The target is a dienelactone hydrolase family protein from Bacillaceae.

Target sequence: MMKNHNMAIVLVHEIYGVNEHMKYMKEILSKLGIDIICPNLLHKEIPYSYSEEEFAYENFTQNVGFEKGVQQINQVIAELKQQYRRVGVIGFSIGATIAWLCGENKICDFVIGCYGSRIRDFERMSYSYVH

Starting antibody Fv, numbered sequentially along VH and VL: VH: EVKLQQSGAELARPGTSVKLSCKASGYTYTSAYFQWIKQRPGQGLEWIGAVSPYDGDTRFSQKFKGKATLTADKSSSTAYMQLSSLSSEDSAVYFCARTRYDITVSDGDFLRYWGQGTSVTVSA VL: DIVMTQSQKFMSTSIGDRVSITCKASQNVYPFLAWYQQKPGQSPKLLIYSASNRYTGVPDRFIGSESGTDFTLTISNMQSEDLADYFCQQSFSSLRAFGAGTKLELK

The two are predicted to dock like this:
Amino acid sequence: MMKNHNMAIVLVHEIYGVNEHMKYMKEILSKLGIDIICPNLLHKEIPYSYSEEEFAYENFTQNVGFEKGVQQINQVIAELKQQYRRVGVIGFSIGATIAWLCGENKICDFVIGCYGSRIRDFERMSYSYVH
Amino acid sequence: EVKLQQSGAELARPGTSVKLSCKASGYTYTSAYFQWIKQRPGQGLEWIGAVSPYDGDTRFSQKFKGKATLTADKSSSTAYMQLSSLSSEDSAVYFCARTRYDITVSDGDFLRYWGQGTSVTVSA
Amino acid sequence: DIVMTQSQKFMSTSIGDRVSITCKASQNVYPFLAWYQQKPGQSPKLLIYSASNRYTGVPDRFIGSESGTDFTLTISNMQSEDLADYFCQQSFSSLRAFGAGTKLELK
């Protein structure tokens, strides 16, 4: 059993699923030597496009929901805690809400919520840190 | 064992339509898209598009919009591709293919599973 | 749509040679690239996923690498069974794309 891994981060995607933005974030963080997991809460291999925003939002809120999302993310965190000294969660937009709720359960080591405006027009990112 | 079984060879006249099928068995992951690939004789692989058996979502390369219609039937684990307004340029082998997908392997976007291919011949 | 360019349609080689097949993406696809091998009359087979990882059962002589938007499949010590068509495919975008392919032939 390997316990020499220092840190893992769980990414919680936006309403669109694991899209190019999430793939980019995973790649960037992985190059820093951090192991990155981005669970696909939609169970949708090919994500919604940004032009499908209304459908993506309805699907996320109706078929995923915060309770189920938090349950799934917490299960991933618990498994990672068996392998890593520290496990953090970074959530994006509606995924940031899930990340904050996971922080309330106090099983992860830190939570970061990322919020931004529309990427295509203006991107403005805001961050909140807990723990 | 995961298998993709494609329908048999088609011989069609120009201007008509054909409907190809791809049936999956042995999968435990039902949300993976069925992806469709065209290969003309002696030519390379062209990605046509993909359809979700879960929610019916479709994606098409720009070249095949209006040529191909993709559908899926979740209950039978079968995807369909209809090719319309057939011409000699549509004579090819058509493959279906799928990834292995689960919640924690979200970036497994490579085609592990391939059907045997369906030959379509369009002749006068 | 992302365009994948395999600039060499044919490559002549000899048994035992080191062969490199290239593929260039029209934009950054990071490691979201796979290589497939296809022999006449067969379906394509996955060789390399995530730019550099060999799929199960693929010999060690197949080596995938990347540099920016340039991707390379190298076959060290080419064998007769390696005579085939080779295709790259990106999966970064939700619209997938294949390269046009490279056929290995004996000199």

All structures and binding outcomes here are computed predictions, not measurements.

## Variant 1

Q: Is binding lost with three VH edits: A to N at position 32, R to W at 59 and D to Y at 109?

A: Yes, predicted binding declines sharply, and no reliable pose emerges. In the template, the best design so far, A32 grazes target E45, while R59 and D109 form salt bridges with target E52 and K23. Uncharged aromatics cannot keep those bridges, though no single edit can be blamed.

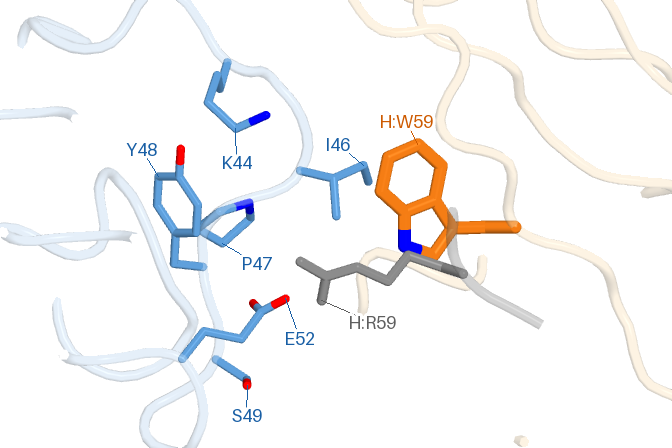
R to W at VH position 59 near target K44, I46, P47 and E52, with the old side chain gray, the new orange and target residues blue. Only one of the repeated predictions is pictured each time, with dashes for its possible hydrogen bonds; the description keeps to bonds found in a majority of the models.

## Variant 2

Q: Does R to M at VH position 59, in CDR-H2, impair binding?

A: Yes, predicted binding is impaired. Methionine still rests against target I46 but gives up arginine's E52 salt bridge and hydrogen bond to the P47 backbone. VH Y33 also loses its hydrogen bond to target K44. Arginine's polar tip apparently earns its place, despite the positive K44 nearby.

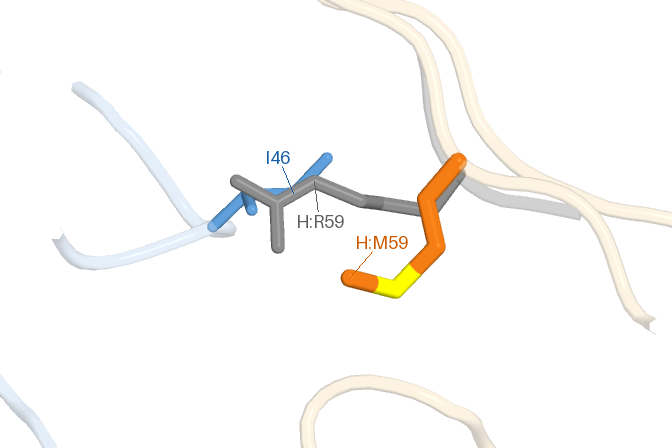
R to M at VH position 59 beside target I46, with the old binder overlaid on the new pose.

## Variant 3

Q: How would you characterise the impact of Y to P at VH position 33 with S to K at VL position 94?

A: The modelled bound state is greatly destabilised, and its pose is uncertain. VH Y33 hydrogen-bonds with target K44, E45 and I46, whereas VL S94 only brushes the target. Proline lacks both the phenol ring and a backbone NH, making it the likelier, though unproven, cause.

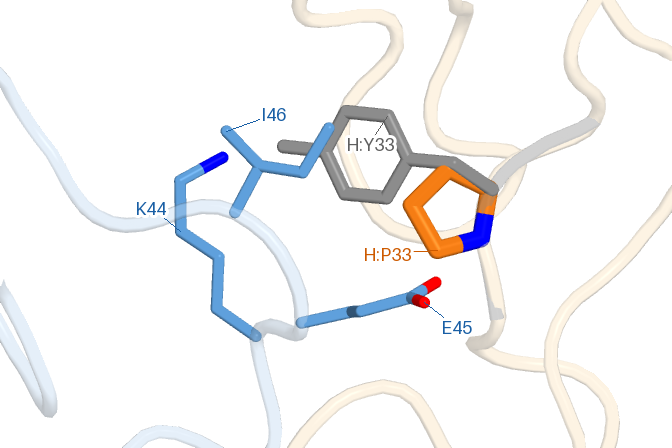
Y to P at VH position 33, overlaid on the template's pose by target K44, E45 and I46.

## Variant 4

Q: Is binding lost with S to R at VL position 93 and S to N at VL position 94?

A: Yes, predicted binding falls steeply, with no dependable pose. Both CDR-L3 serines skim target E20, and S94 also skims I46 and P47. Such light contacts do not explain the loss; larger side chains may crowd the loop.

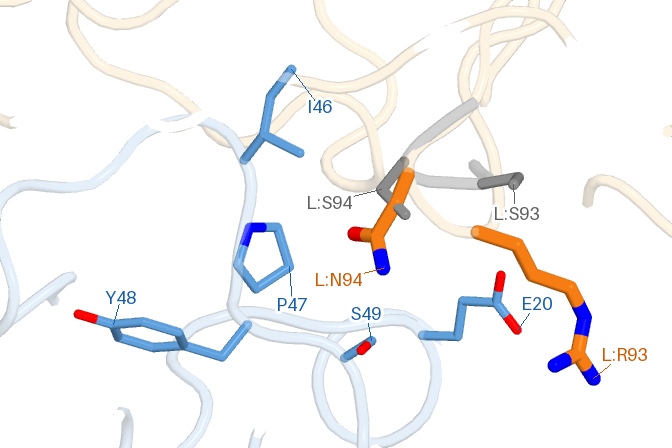
S to R at VL position 93 and S to N at 94, overlaid on the template's pose near target E20, I46 and P47.

## Variant 5

Q: Do D to P at VH position 107, G to H at VH position 108 and Y to R at VL position 30 impair binding?

A: Yes, severely in the prediction, which cannot settle on a pose. The edits remove VH D107's salt bridge to target K26 and VL Y30's ring from target Y24 and E27. VH G108 has no lasting contact, but replacing it beside a new proline may distort CDR-H3.

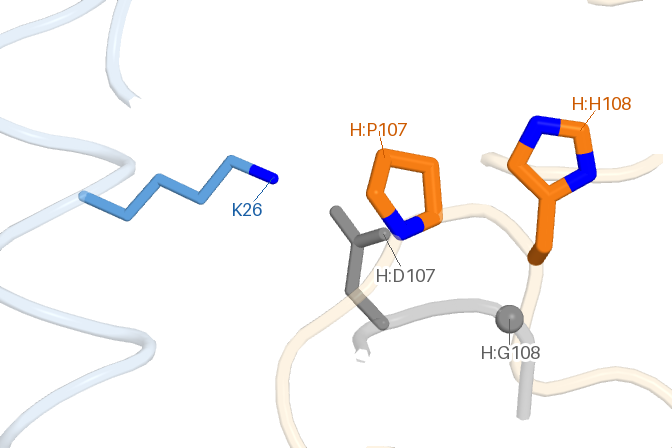
D to P at VH position 107 and G to H at 108, overlaid on the template's pose near target K26.

## Variant 6

Q: What do S to G at VH position 31 and S to M at VL position 91 do to the bound state?

A: It is predicted to be stabilised, and this variant becomes the template. Where VH S31 grazed target H43 and E45, glycine hydrogen-bonds to E45, backbone to backbone. VL M91 keeps serine's backbone bond to target K23. E45 also gains a hydrogen bond from VH Q35 and a salt bridge from VL R96, while VH D107 lets go of target K26. Better pairing of E45 plausibly explains the edits' joint gain.

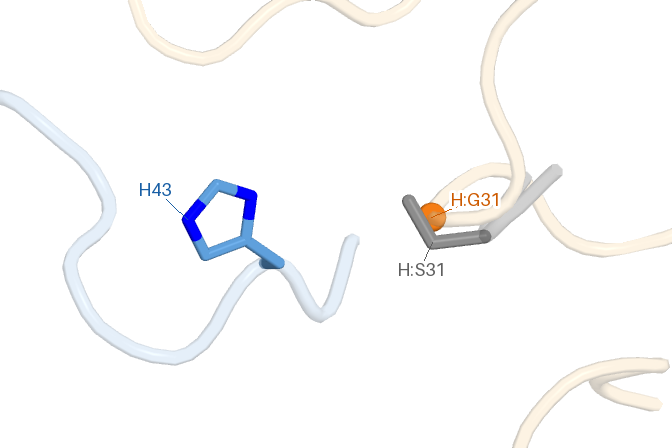
S to G at VH position 31 near target H43.

## Variant 7

Q: Is binding lost with T to I at VH position 99, in CDR-H3?

A: No, predicted binding is gained, and the edit joins the template. Threonine both touches and hydrogen-bonds to target E45; isoleucine keeps only the packing. With VH Q35 and VL R96 already serving that carboxylate, a snug nonpolar neighbour may be worth more than a hydroxyl.

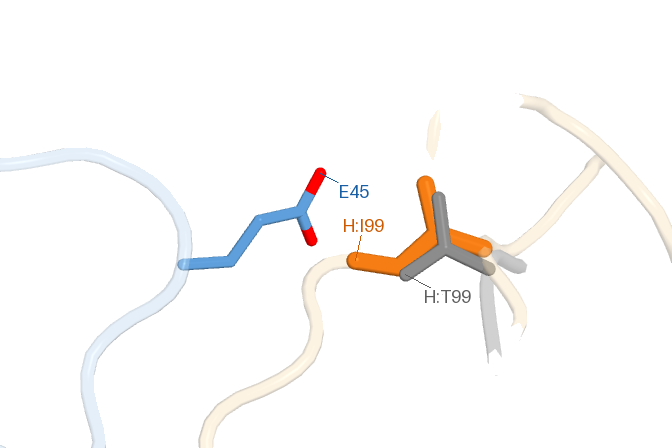
T to I at VH position 99 beside target E45.

## Variant 8

Q: Do D to S at VH position 109 and P to Q at VL position 31 impair binding?

A: Yes, predicted binding is badly impaired. Serine removes a negative charge near target E45 and just reaches T61, while glutamine abandons proline's packing on target E27. The pose moves, and VH Y33 loses its bond to the target I46 backbone. Any relief of repulsion seems outweighed.

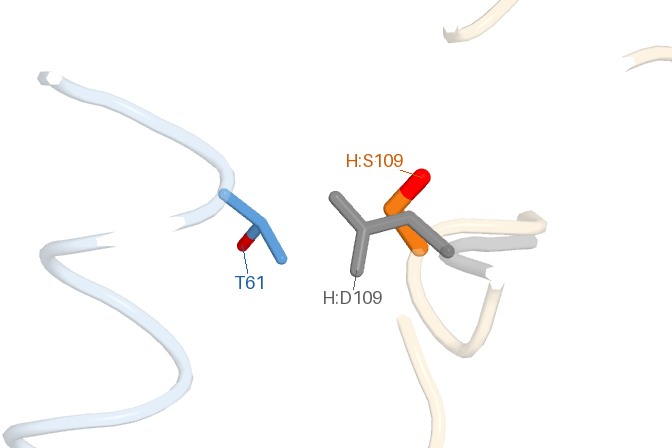
D to S at VH position 109 near target T61, with the old binder overlaid on the new pose.

## Variant 9

Q: How would you characterise the impact of R to K at VL position 96?

A: The modelled bound state is strongly destabilised. Arginine forms a salt bridge with target E45; lysine hardly reaches it, and the binder shifts. Both are positive, so arginine's length and broad, flat guanidinium probably matter.

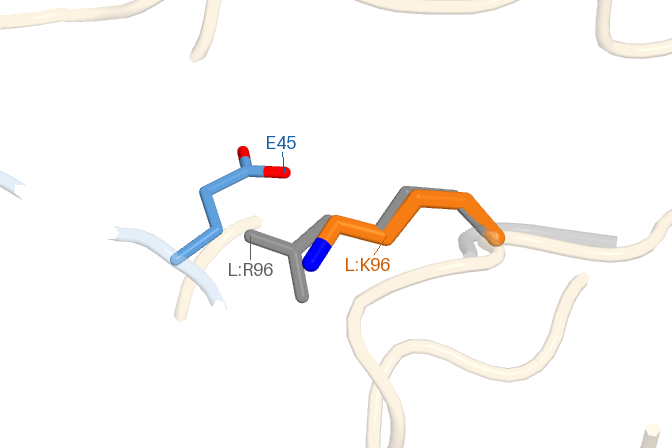
R to K at VL position 96 near target E45, with the old binder overlaid on the new pose.

## Variant 10

Q: Is binding lost with Q to R at VH position 35 and I to L at VH position 99?

A: Yes, predicted binding drops far, leaving no credible pose. Q35 hydrogen-bonds to target E45, and I99 lies against it. Arginine offers a complementary charge, but its bulk, or leucine's different branching, may not fit here.

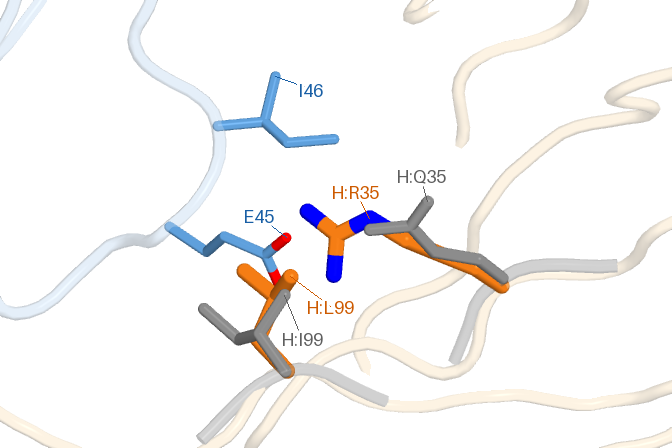
Q to R at VH position 35 and I to L at 99, overlaid on the template's pose by target E45 and I46.

## Variant 11

Q: Does F to Y at VL position 92 impair binding?

A: No; predicted binding is left about the same, and the template is unchanged. Either ring lies against target E20 and K23, and the backbone bond to K23 persists. The added hydroxyl finds no evident partner.

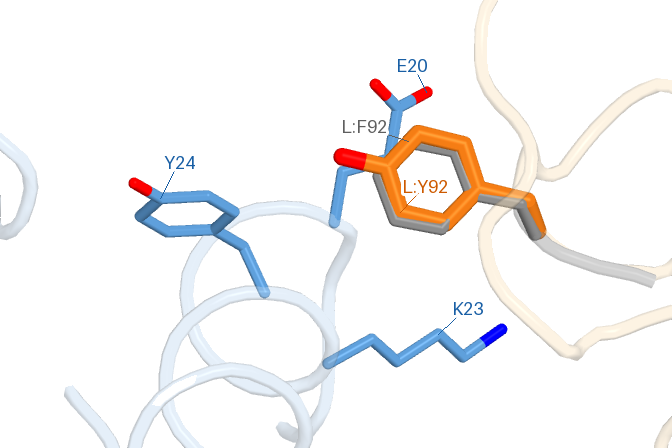
F to Y at VL position 92 beside target E20, K23 and Y24.

## Variant 12

Q: How does the bound state respond to A to R at VH position 32 with Y to R at VL position 30?

A: It is heavily destabilised in the prediction, with no trustworthy pose. VH A32 grazes target E45, and VL Y30 leans on target Y24 and E27. Nearby glutamates evidently do not guarantee that arginine fits; crowding or the missing ring could be responsible.

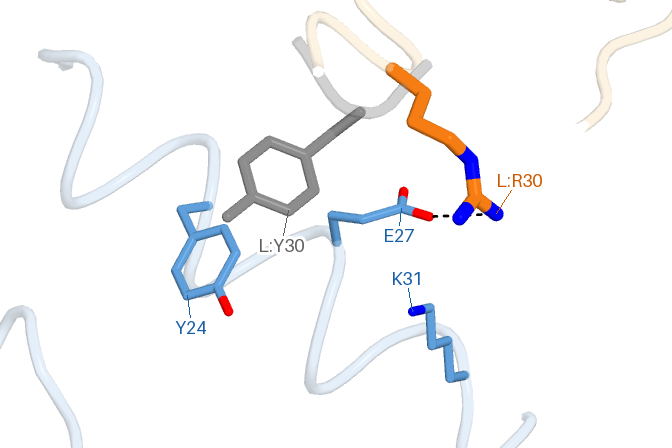
Y to R at VL position 30 near target Y24, E27 and K31.

## Variant 13

Q: Is binding lost with I to Y at VH position 99 and D to Q at VH position 107?

A: Yes, predicted binding declines greatly. Tyrosine still meets target E45, and glutamine brushes target I37 and C38 where aspartate had no stable contact. The pose changes, however, perhaps because the ring needs more room than isoleucine.

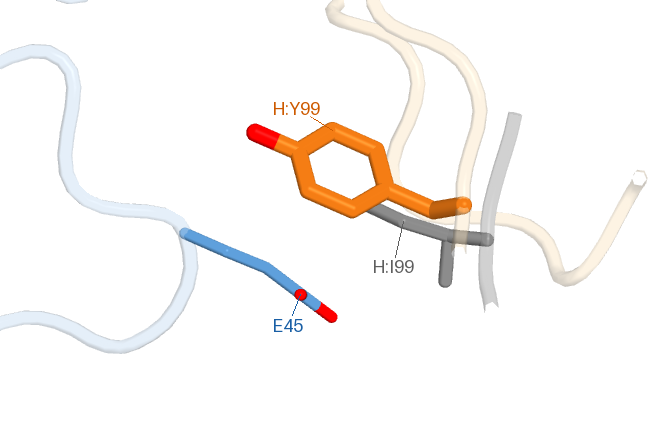
I to Y at VH position 99 beside target E45.

## Variant 14

Q: Do I to V at VH position 103, R to A at VH position 112 and P to Y at VL position 31 impair binding?

A: No, they improve predicted binding, and all enter the template. VH I103 only skims target P39, N40 and H43, whereas the shorter valine nestles against P39 and V76. VL Y31 preserves proline's packing on target E27, and VH position 112 stays out of contact. Valine's hydrophobic fit is a plausible contributor, but it is not tested alone.

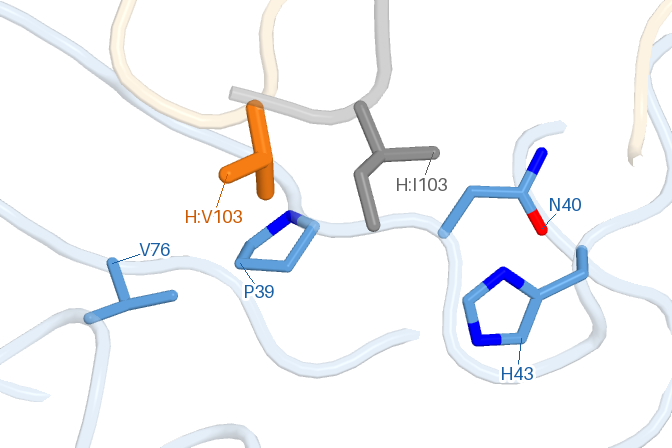
I to V at VH position 103 among target P39, N40, H43 and V76.

## Variant 15

Q: How would you characterise the impact of D to A at VH position 55, Y to F at VL position 30 and S to F at VL position 93?

A: The modelled bound state is markedly destabilised. Alanine forfeits the salt bridge to target K44, and VH Y101 loses its bond to the target N40 backbone. VL F30 still covers target Y24 and E27, and VL F93 presses on E20, which serine only grazed. The lost polar bonds probably outweigh that packing.

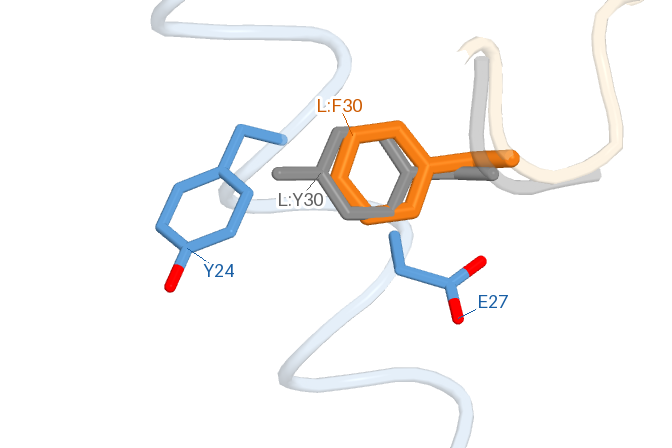
Y to F at VL position 30 beside target Y24 and E27.

## What the target wants

The best design is variant 14, which also carries the edits of variants 6 and 7. It is predicted to bind far better than the starting Fv, with a confidently modelled interface.

Its sequence: VH: EVKLQQSGAELARPGTSVKLSCKASGYTYTGAYFQWIKQRPGQGLEWIGAVSPYDGDTRFSQKFKGKATLTADKSSSTAYMQLSSLSSEDSAVYFCARIRYDVTVSDGDFLAYWGQGTSVTVSA VL: DIVMTQSQKFMSTSIGDRVSITCKASQNVYYFLAWYQQKPGQSPKLLIYSASNRYTGVPDRFIGSESGTDFTLTISNMQSEDLADYFCQQMFSSLRAFGAGTKLELK

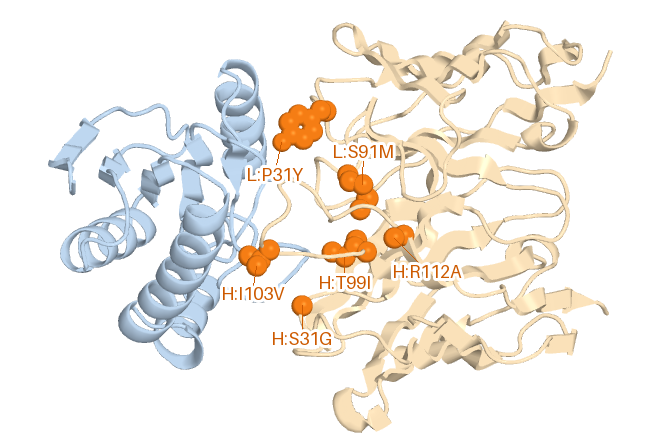
The final complex, with the target pale blue, the binder pale orange and side chains that differ from the start as orange spheres.

The predictions favor a binder that surrounds the target's K44–P47 loop. Target E45 is served by the backbone of VH G31, the amide of VH Q35, the nonpolar VH I99 and, specifically, arginine at VL 96. VH Y33 spans target K44 to I46, the acidic VH D55 and D57 pair with K44, and VH R59 reaches P47 and E52.

Elsewhere, they favor a small hydrophobic side chain at VH 103 against target P39 and V76, with VH Y101 bonding to N40. Aromatics at VL 30, 31, 32 and 92 cover the target helix from E20 to E27, with either F or Y acceptable at 92.

They argue against methionine at VH 59 and lysine at VL 96. More tentatively, since these edits come in combinations, they disfavor stripping VH D55 of its charge, putting proline at VH 33 or 107, and adding bulk at VH 32 or 35 or VL 93 or 94.